A phenylalanine, set in a strand just beyond two glutamates, is the most distinctive residue of this site on a nuclear transport factor 2 family protein from a Geodermatophilaceae bacterium. Alongside lies a helical surface mixing aliphatic and charged side chains. The binder is a nanobody, and both chains are numbered sequentially, without an antibody scheme.

Target sequence: MSTPLDLIVAWHDAVRDRDLEAVAGLVHSDVEVGGPKGSGHGVDLIREWVQTSGIGLEIESFLQRGLTFVVGQEATWPDPDAAGGRTQPVAVASVFVVQGARISKILRFDEAEAALEAAGFRSTPN

Starting nanobody: EVQLVESGGGVVQPGGSLRLSCVASRIDFRRRPIAWYRQTPGNQRDWLATINKNGLTNYADSVKGRFTVSRDNAKNTVYLQMNSLRPEDTALYYCRDLSRSYWGQGTLVTVSS

The structures, and whether each mutation raises or lowers binding, are computed predictions that no measurement has confirmed. Each trial mutates the template, the best design so far.

The first trial is N52→D in CDR2. The starting nanobody has no reliable pose, so N52 has no assignable contacts. The outcome is a predicted gain, and D52 enters the template. The aspartate rests against target S61 and hydrogen-bonds to the backbone of F62. A carboxylate may accept that bond better than an amide, though there is no earlier pose for comparison.

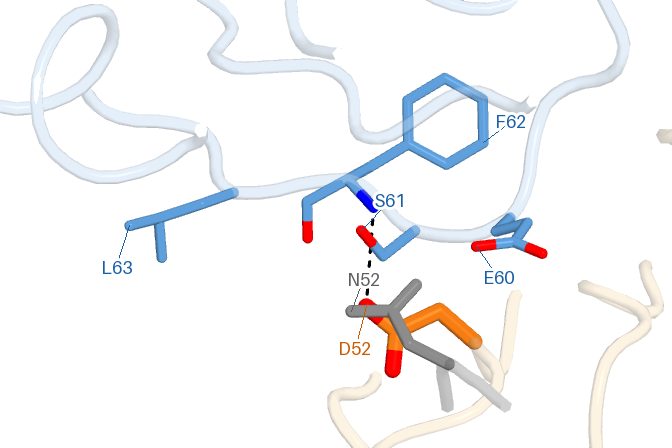
N52→D near target S61 and F62, with the old side chain gray, the new one orange and target residues blue. Each close-up shows one of several predicted models, with close polar atoms joined by dashes; the discussion ignores those that don't recur across predictions.

R96→H changes a CDR3 arginine that forms a salt bridge with target D13. A large loss is predicted, and the model no longer places the nanobody with confidence. Histidine, shorter and mostly neutral, probably cannot maintain the ion pair.

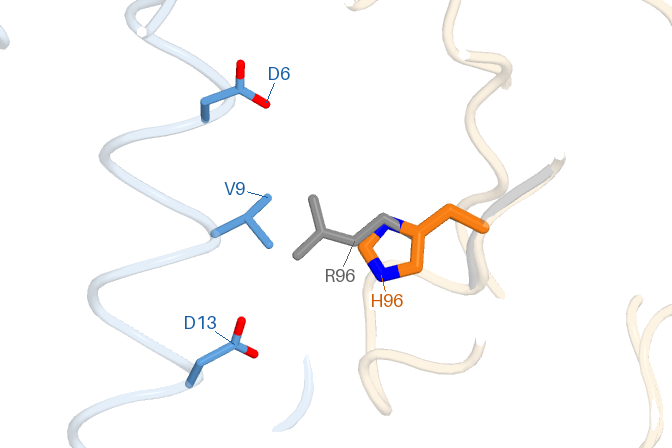
R96→H, laid onto the template's pose, with target D6, V9 and D13.

In CDR1, P33 lies against target I59, E60 and F62. P33→Y is expected to hurt greatly. No dependable pose remains, perhaps because a compact, rigid proline fits the strand where a tyrosine cannot.

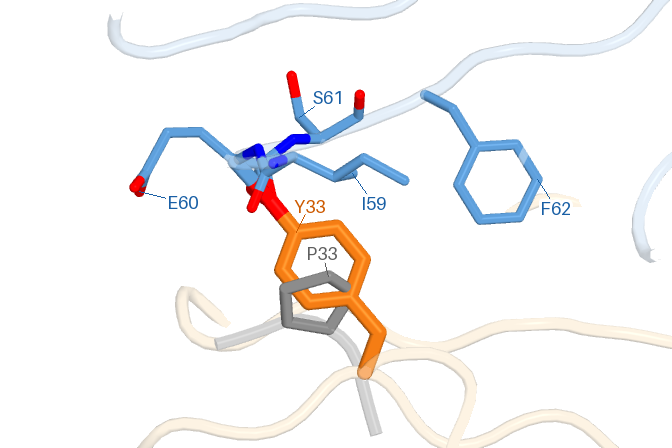
P33→Y beside target I59 through F62.

R100→T replaces a CDR3 residue that both packs against target E58 and pairs with its charge. The mutation is predicted to destabilize the complex. Threonine only grazes target R16, and the binder's D52 loses its backbone hydrogen bond. Arginine's reach and charge both seem useful here.

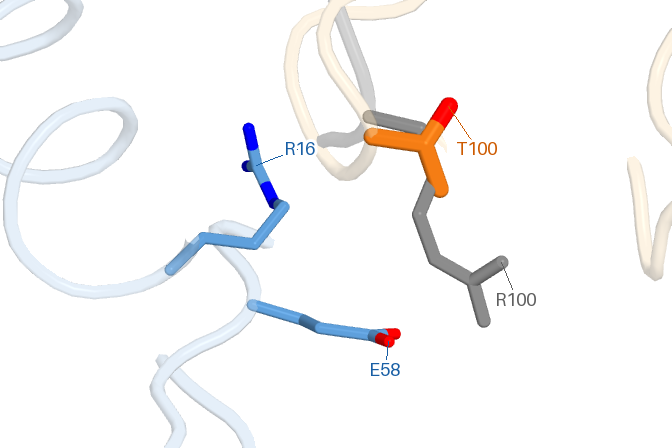
R100→T with target R16 and E58.

T50→Q lengthens a CDR2 residue that only brushes target L5. Predicted binding is essentially unchanged, and the template keeps threonine. Glutamine packs against L5, and the binder's R96 gains a salt bridge to target D6, yet these added contacts bring no apparent net benefit.

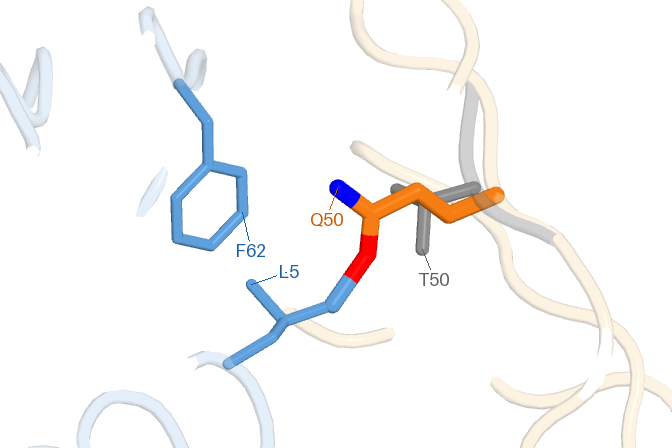
T50→Q near target L5 and F62.

K53 in CDR2 engages target E60 through packing, a salt bridge and a hydrogen bond between the two backbones. K53→Y brings a large predicted loss. The pose becomes uncertain, plausibly because the charge pair is gone and a bulky ring disturbs the close approach of the main chains.

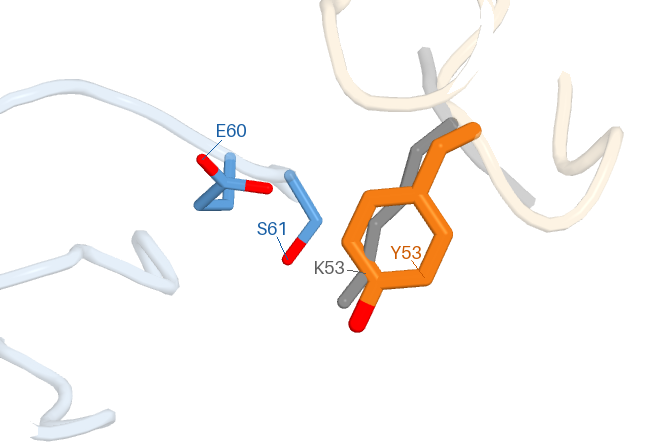
K53→Y beside target E60 and S61.

R31→K alters a CDR1 arginine that forms salt bridges with target E60 and E74. It is expected neither to help nor to hurt, so arginine stays. Lysine retains only the E74 pairing, suggesting that the link from this position to E60 is dispensable.

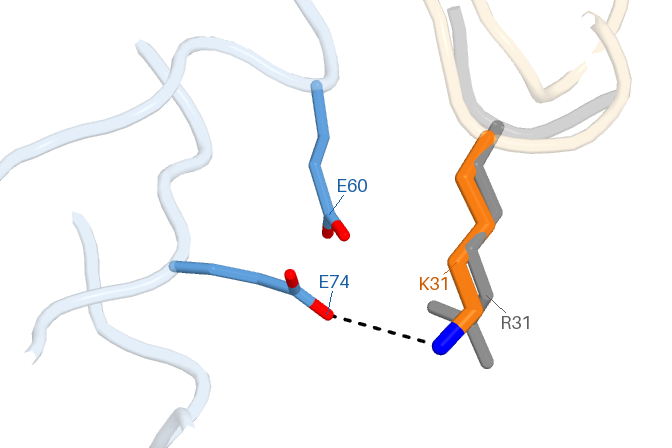
R31→K with target E60 and E74.

S99 in CDR3 hydrogen-bonds to the backbone of target I59, while its own backbone bonds to target R16. S99→W is predicted to destabilize the complex severely. The variant has no trustworthy pose. Tryptophan lacks the hydroxyl and is probably too large to sit so near the strand.

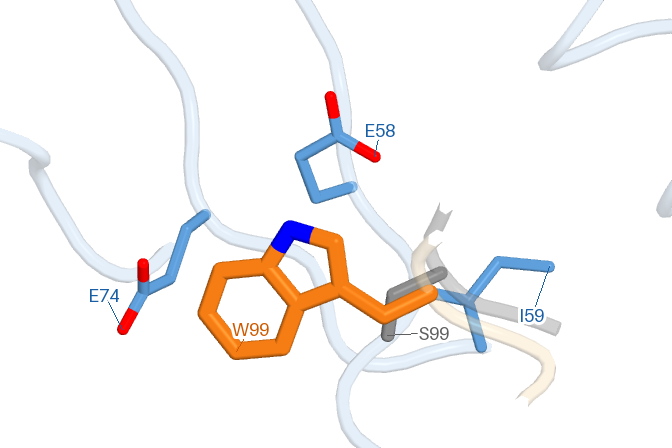
S99→W near target E58, I59 and E74.

N54→L changes a CDR2 residue in marginal contact with target S61. The result is a predicted loss, and the pose is no longer well defined. So faint a contact does not explain this, although asparagine may support the loop's shape.

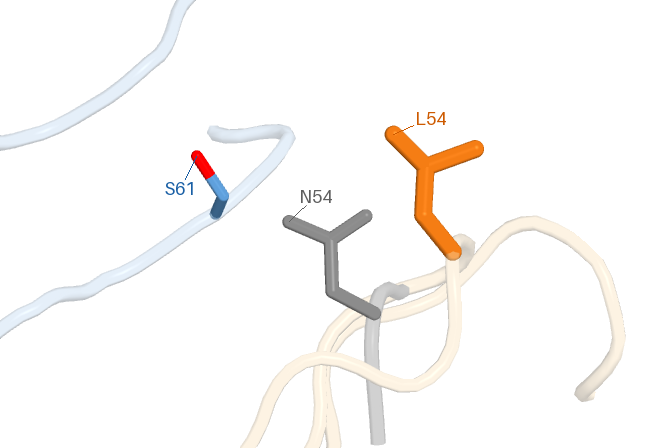
N54→L beside target S61.

P33→H again replaces the proline resting on target I59, E60 and F62. The predicted loss is large. As with tyrosine, no reliable placement emerges, so a smaller and more polar aromatic ring appears to fit no better.

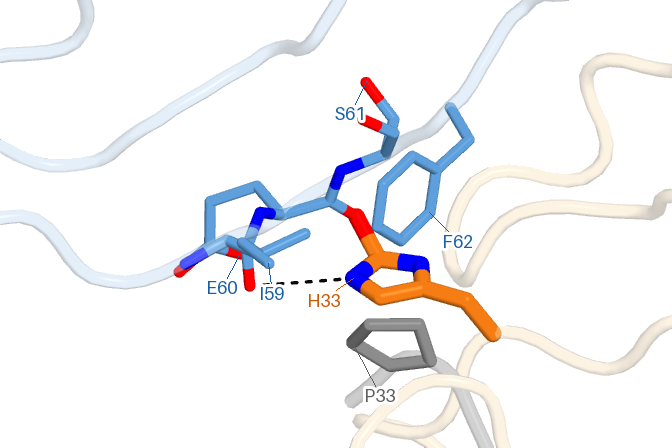
P33→H beside target I59 through F62.

P33→K puts a flexible, positive side chain at that same contact with I59, E60 and F62. It is expected to hurt badly, and it too leaves the pose unresolved. Nearby target glutamates do not compensate, which suggests that proline's compactness or its restraint of the backbone is what matters.

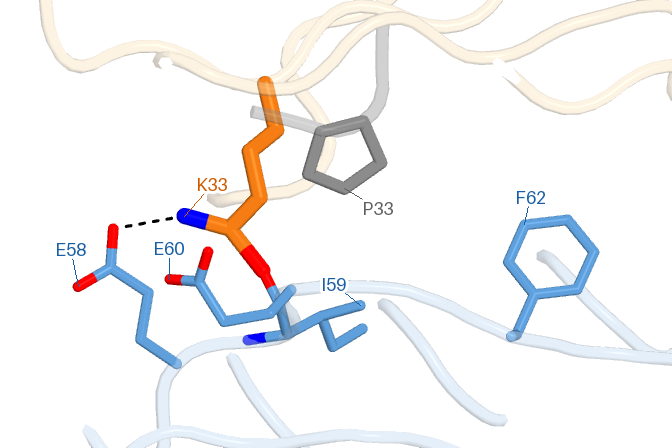
P33→K with target E58, I59, E60 and F62.

L56→T shortens a CDR2 leucine that packs against target L63. This is predicted to stabilize the complex, and T56 joins D52 in the template. Threonine makes only a glancing contact with target F62, while the binder's R96 acquires a salt bridge to target D6. The smaller residue may let the nanobody settle differently. The new bridge is an incomplete explanation, since it also appears with T50→Q, to no predicted advantage.

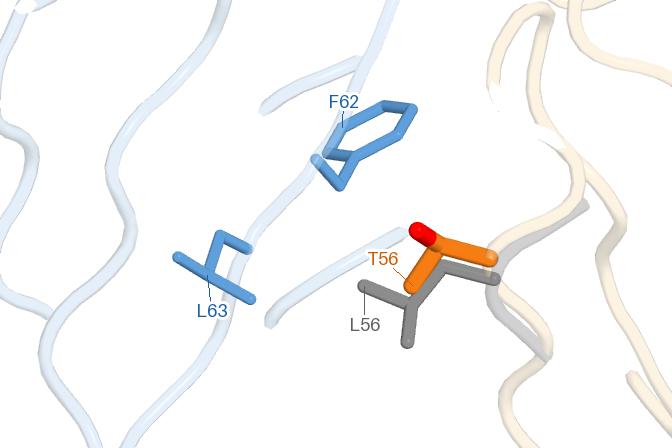
L56→T near target F62 and L63.

S101 in CDR3 hydrogen-bonds to target D13. With S101→K, a loss is predicted. Lysine packs on D13 and forms a salt bridge with target D17, but the binder's P33 leaves F62 and its R96 leaves D6. The new ion pair seems to come at the cost of shifting the wider interface.

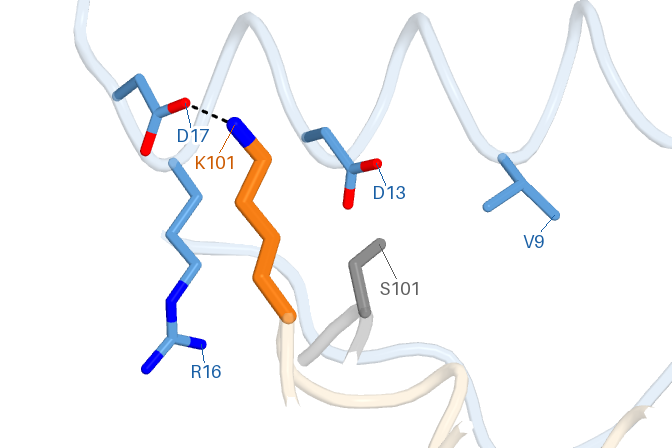
S101→K with target V9, D13, R16 and D17.

D52→E adds a methylene to the aspartate that lies on target S61 and bonds to the F62 backbone. The mutation is expected to hurt considerably. No credible pose survives even though the charge is conserved, so the exact position of the carboxylate probably matters.

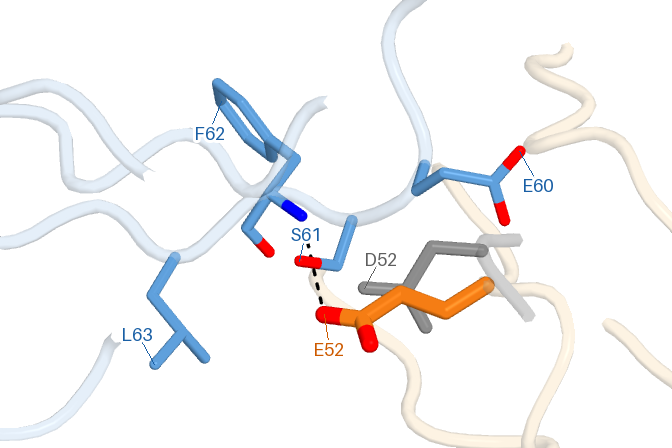
D52→E beside target E60 through L63.

L98 in CDR3 packs against target V9 and F62. L98→H produces a large predicted loss. Histidine keeps V9 but not F62, the R96 bridge to target D6 breaks, and the binder's Q44 loses a hydrogen bond to the backbone of target M1. A flat, polar ring is likely a poor match for this hydrophobic patch.

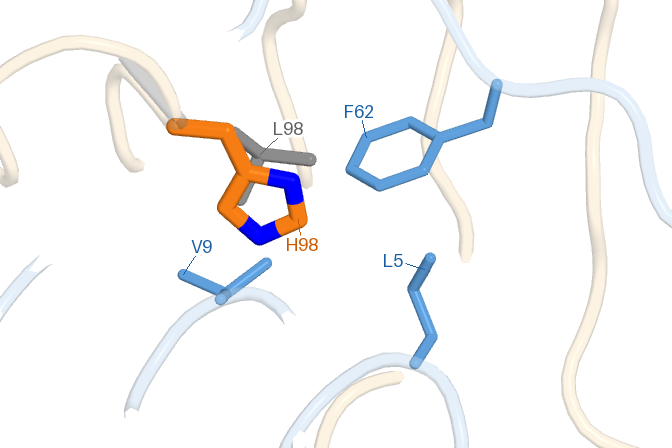
L98→H with target L5, V9 and F62.

D52→H exchanges the carboxylate at target S61 and F62 for an imidazole. It is predicted to destabilize the complex strongly, with no clear pose remaining. Together with asparagine and glutamate, this suggests that the position needs both short length and negative charge.

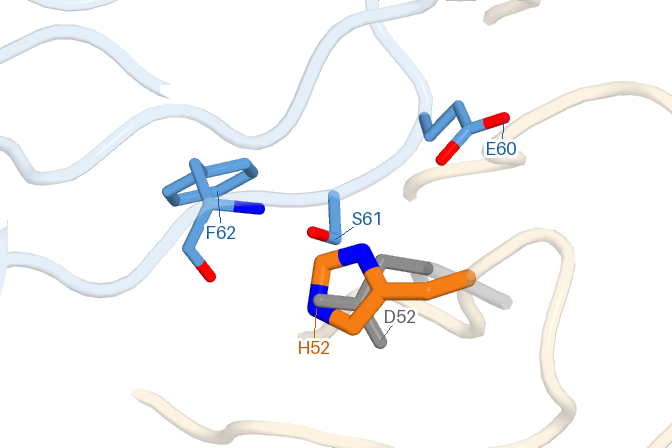
D52→H beside target E60, S61 and F62.

S99→R replaces the serine that bonds to target R16 and the I59 backbone. A large loss is predicted. Arginine keeps the backbone bond to R16, packs on target E58 and pairs with E74, and the binder's N58 gains bonds to the backbones of target F62 and Q64. However, the I59 bond disappears and the binder's P33 comes off F62. As with tryptophan, a small hydroxyl-bearing residue seems hard to replace, even by one making more contacts.

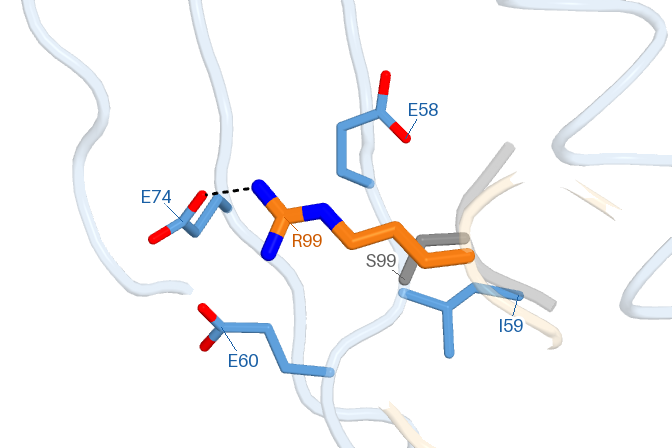
S99→R with target E58, I59, E60 and E74.

K53→N shortens and neutralizes the lysine that holds target E60 by backbone bonding, packing and charge. This is expected to hurt. Asparagine preserves the backbone bond and the packing but not the salt bridge. That points to a contribution from the charge itself, with tyrosine's larger predicted loss perhaps reflecting its bulk as well.

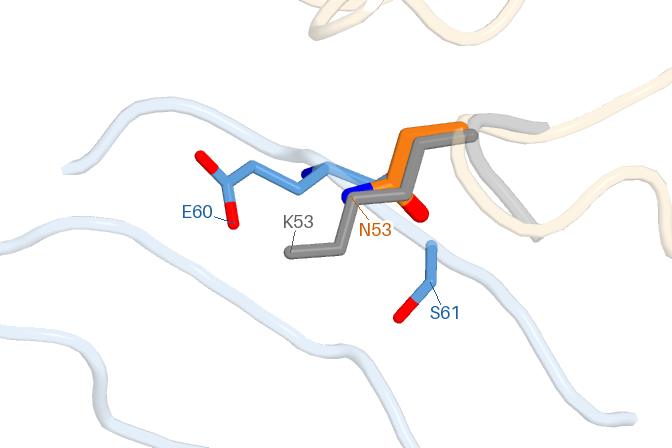
K53→N beside target E60 and S61.

T50→G removes the side chain that lightly touches target L5. The outcome is a predicted gain, and G50 enters the template. Glycine scarcely meets target F62, but its neighbours rearrange: the binder's W47 now packs on target D6, D52 on F62 and N58 on L5. Meanwhile the binder's P33 and L98 lose their packing on F62, and Q44 loses its bond to M1. Because glutamine is tolerated here, simple crowding is an unlikely explanation. Glycine may instead allow an adjustment that neither larger residue permits.

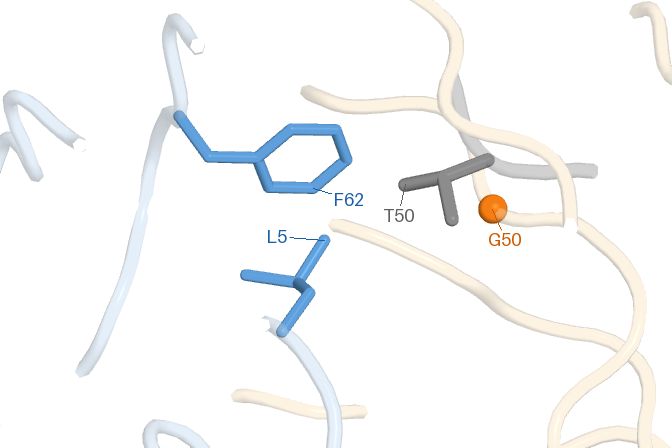
T50→G near target L5 and F62.

This template, carrying N52→D, L56→T and T50→G, is the best design overall. Its interface is modelled with confidence, and it represents a large predicted gain over the start.

Final nanobody: EVQLVESGGGVVQPGGSLRLSCVASRIDFRRRPIAWYRQTPGNQRDWLAGIDKNGTTNYADSVKGRFTVSRDNAKNTVYLQMNSLRPEDTALYYCRDLSRSYWGQGTLVTVSS

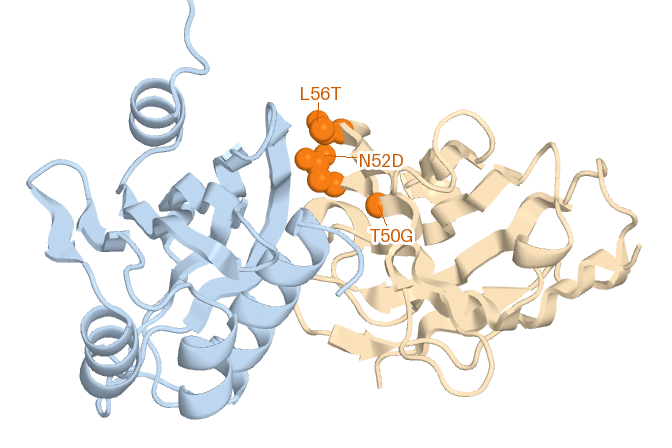
The final complex, with the target pale blue, the binder pale orange and the side chains that differ from the start as orange spheres.

Along the target's strand, the predictions favor compact residues and bonds to the backbone. The binder's P33 lies on I59 and E60, a small serine at 99 bonds to the I59 backbone, and a short carboxylate at 52 bonds to that of F62. Long, positive side chains at 53 and 100 meet target E60 and E58.

On the helical surface, they favor arginine at binder position 96 for target D6 and D13, an aliphatic leucine at 98 for V9, and serine at 101 for D13 and R16. The binder's framework residues Y37 and W47 engage D6 and the residues before it, and its N58 touches L5, F62 and Q64, though no trial tests these positions. In CDR2, glycine at 50, threonine at 56 and asparagine at 54 are preferred despite making little direct contact.

The predictions argue against larger side chains at 33, 52 and 99, a polar ring at 98, and removing the positive charge at 53, 96 or 100. They also discourage adding positive charge simply because the site is acidic: at 99 and 101, new salt bridges displace existing contacts and accompany weaker predicted binding.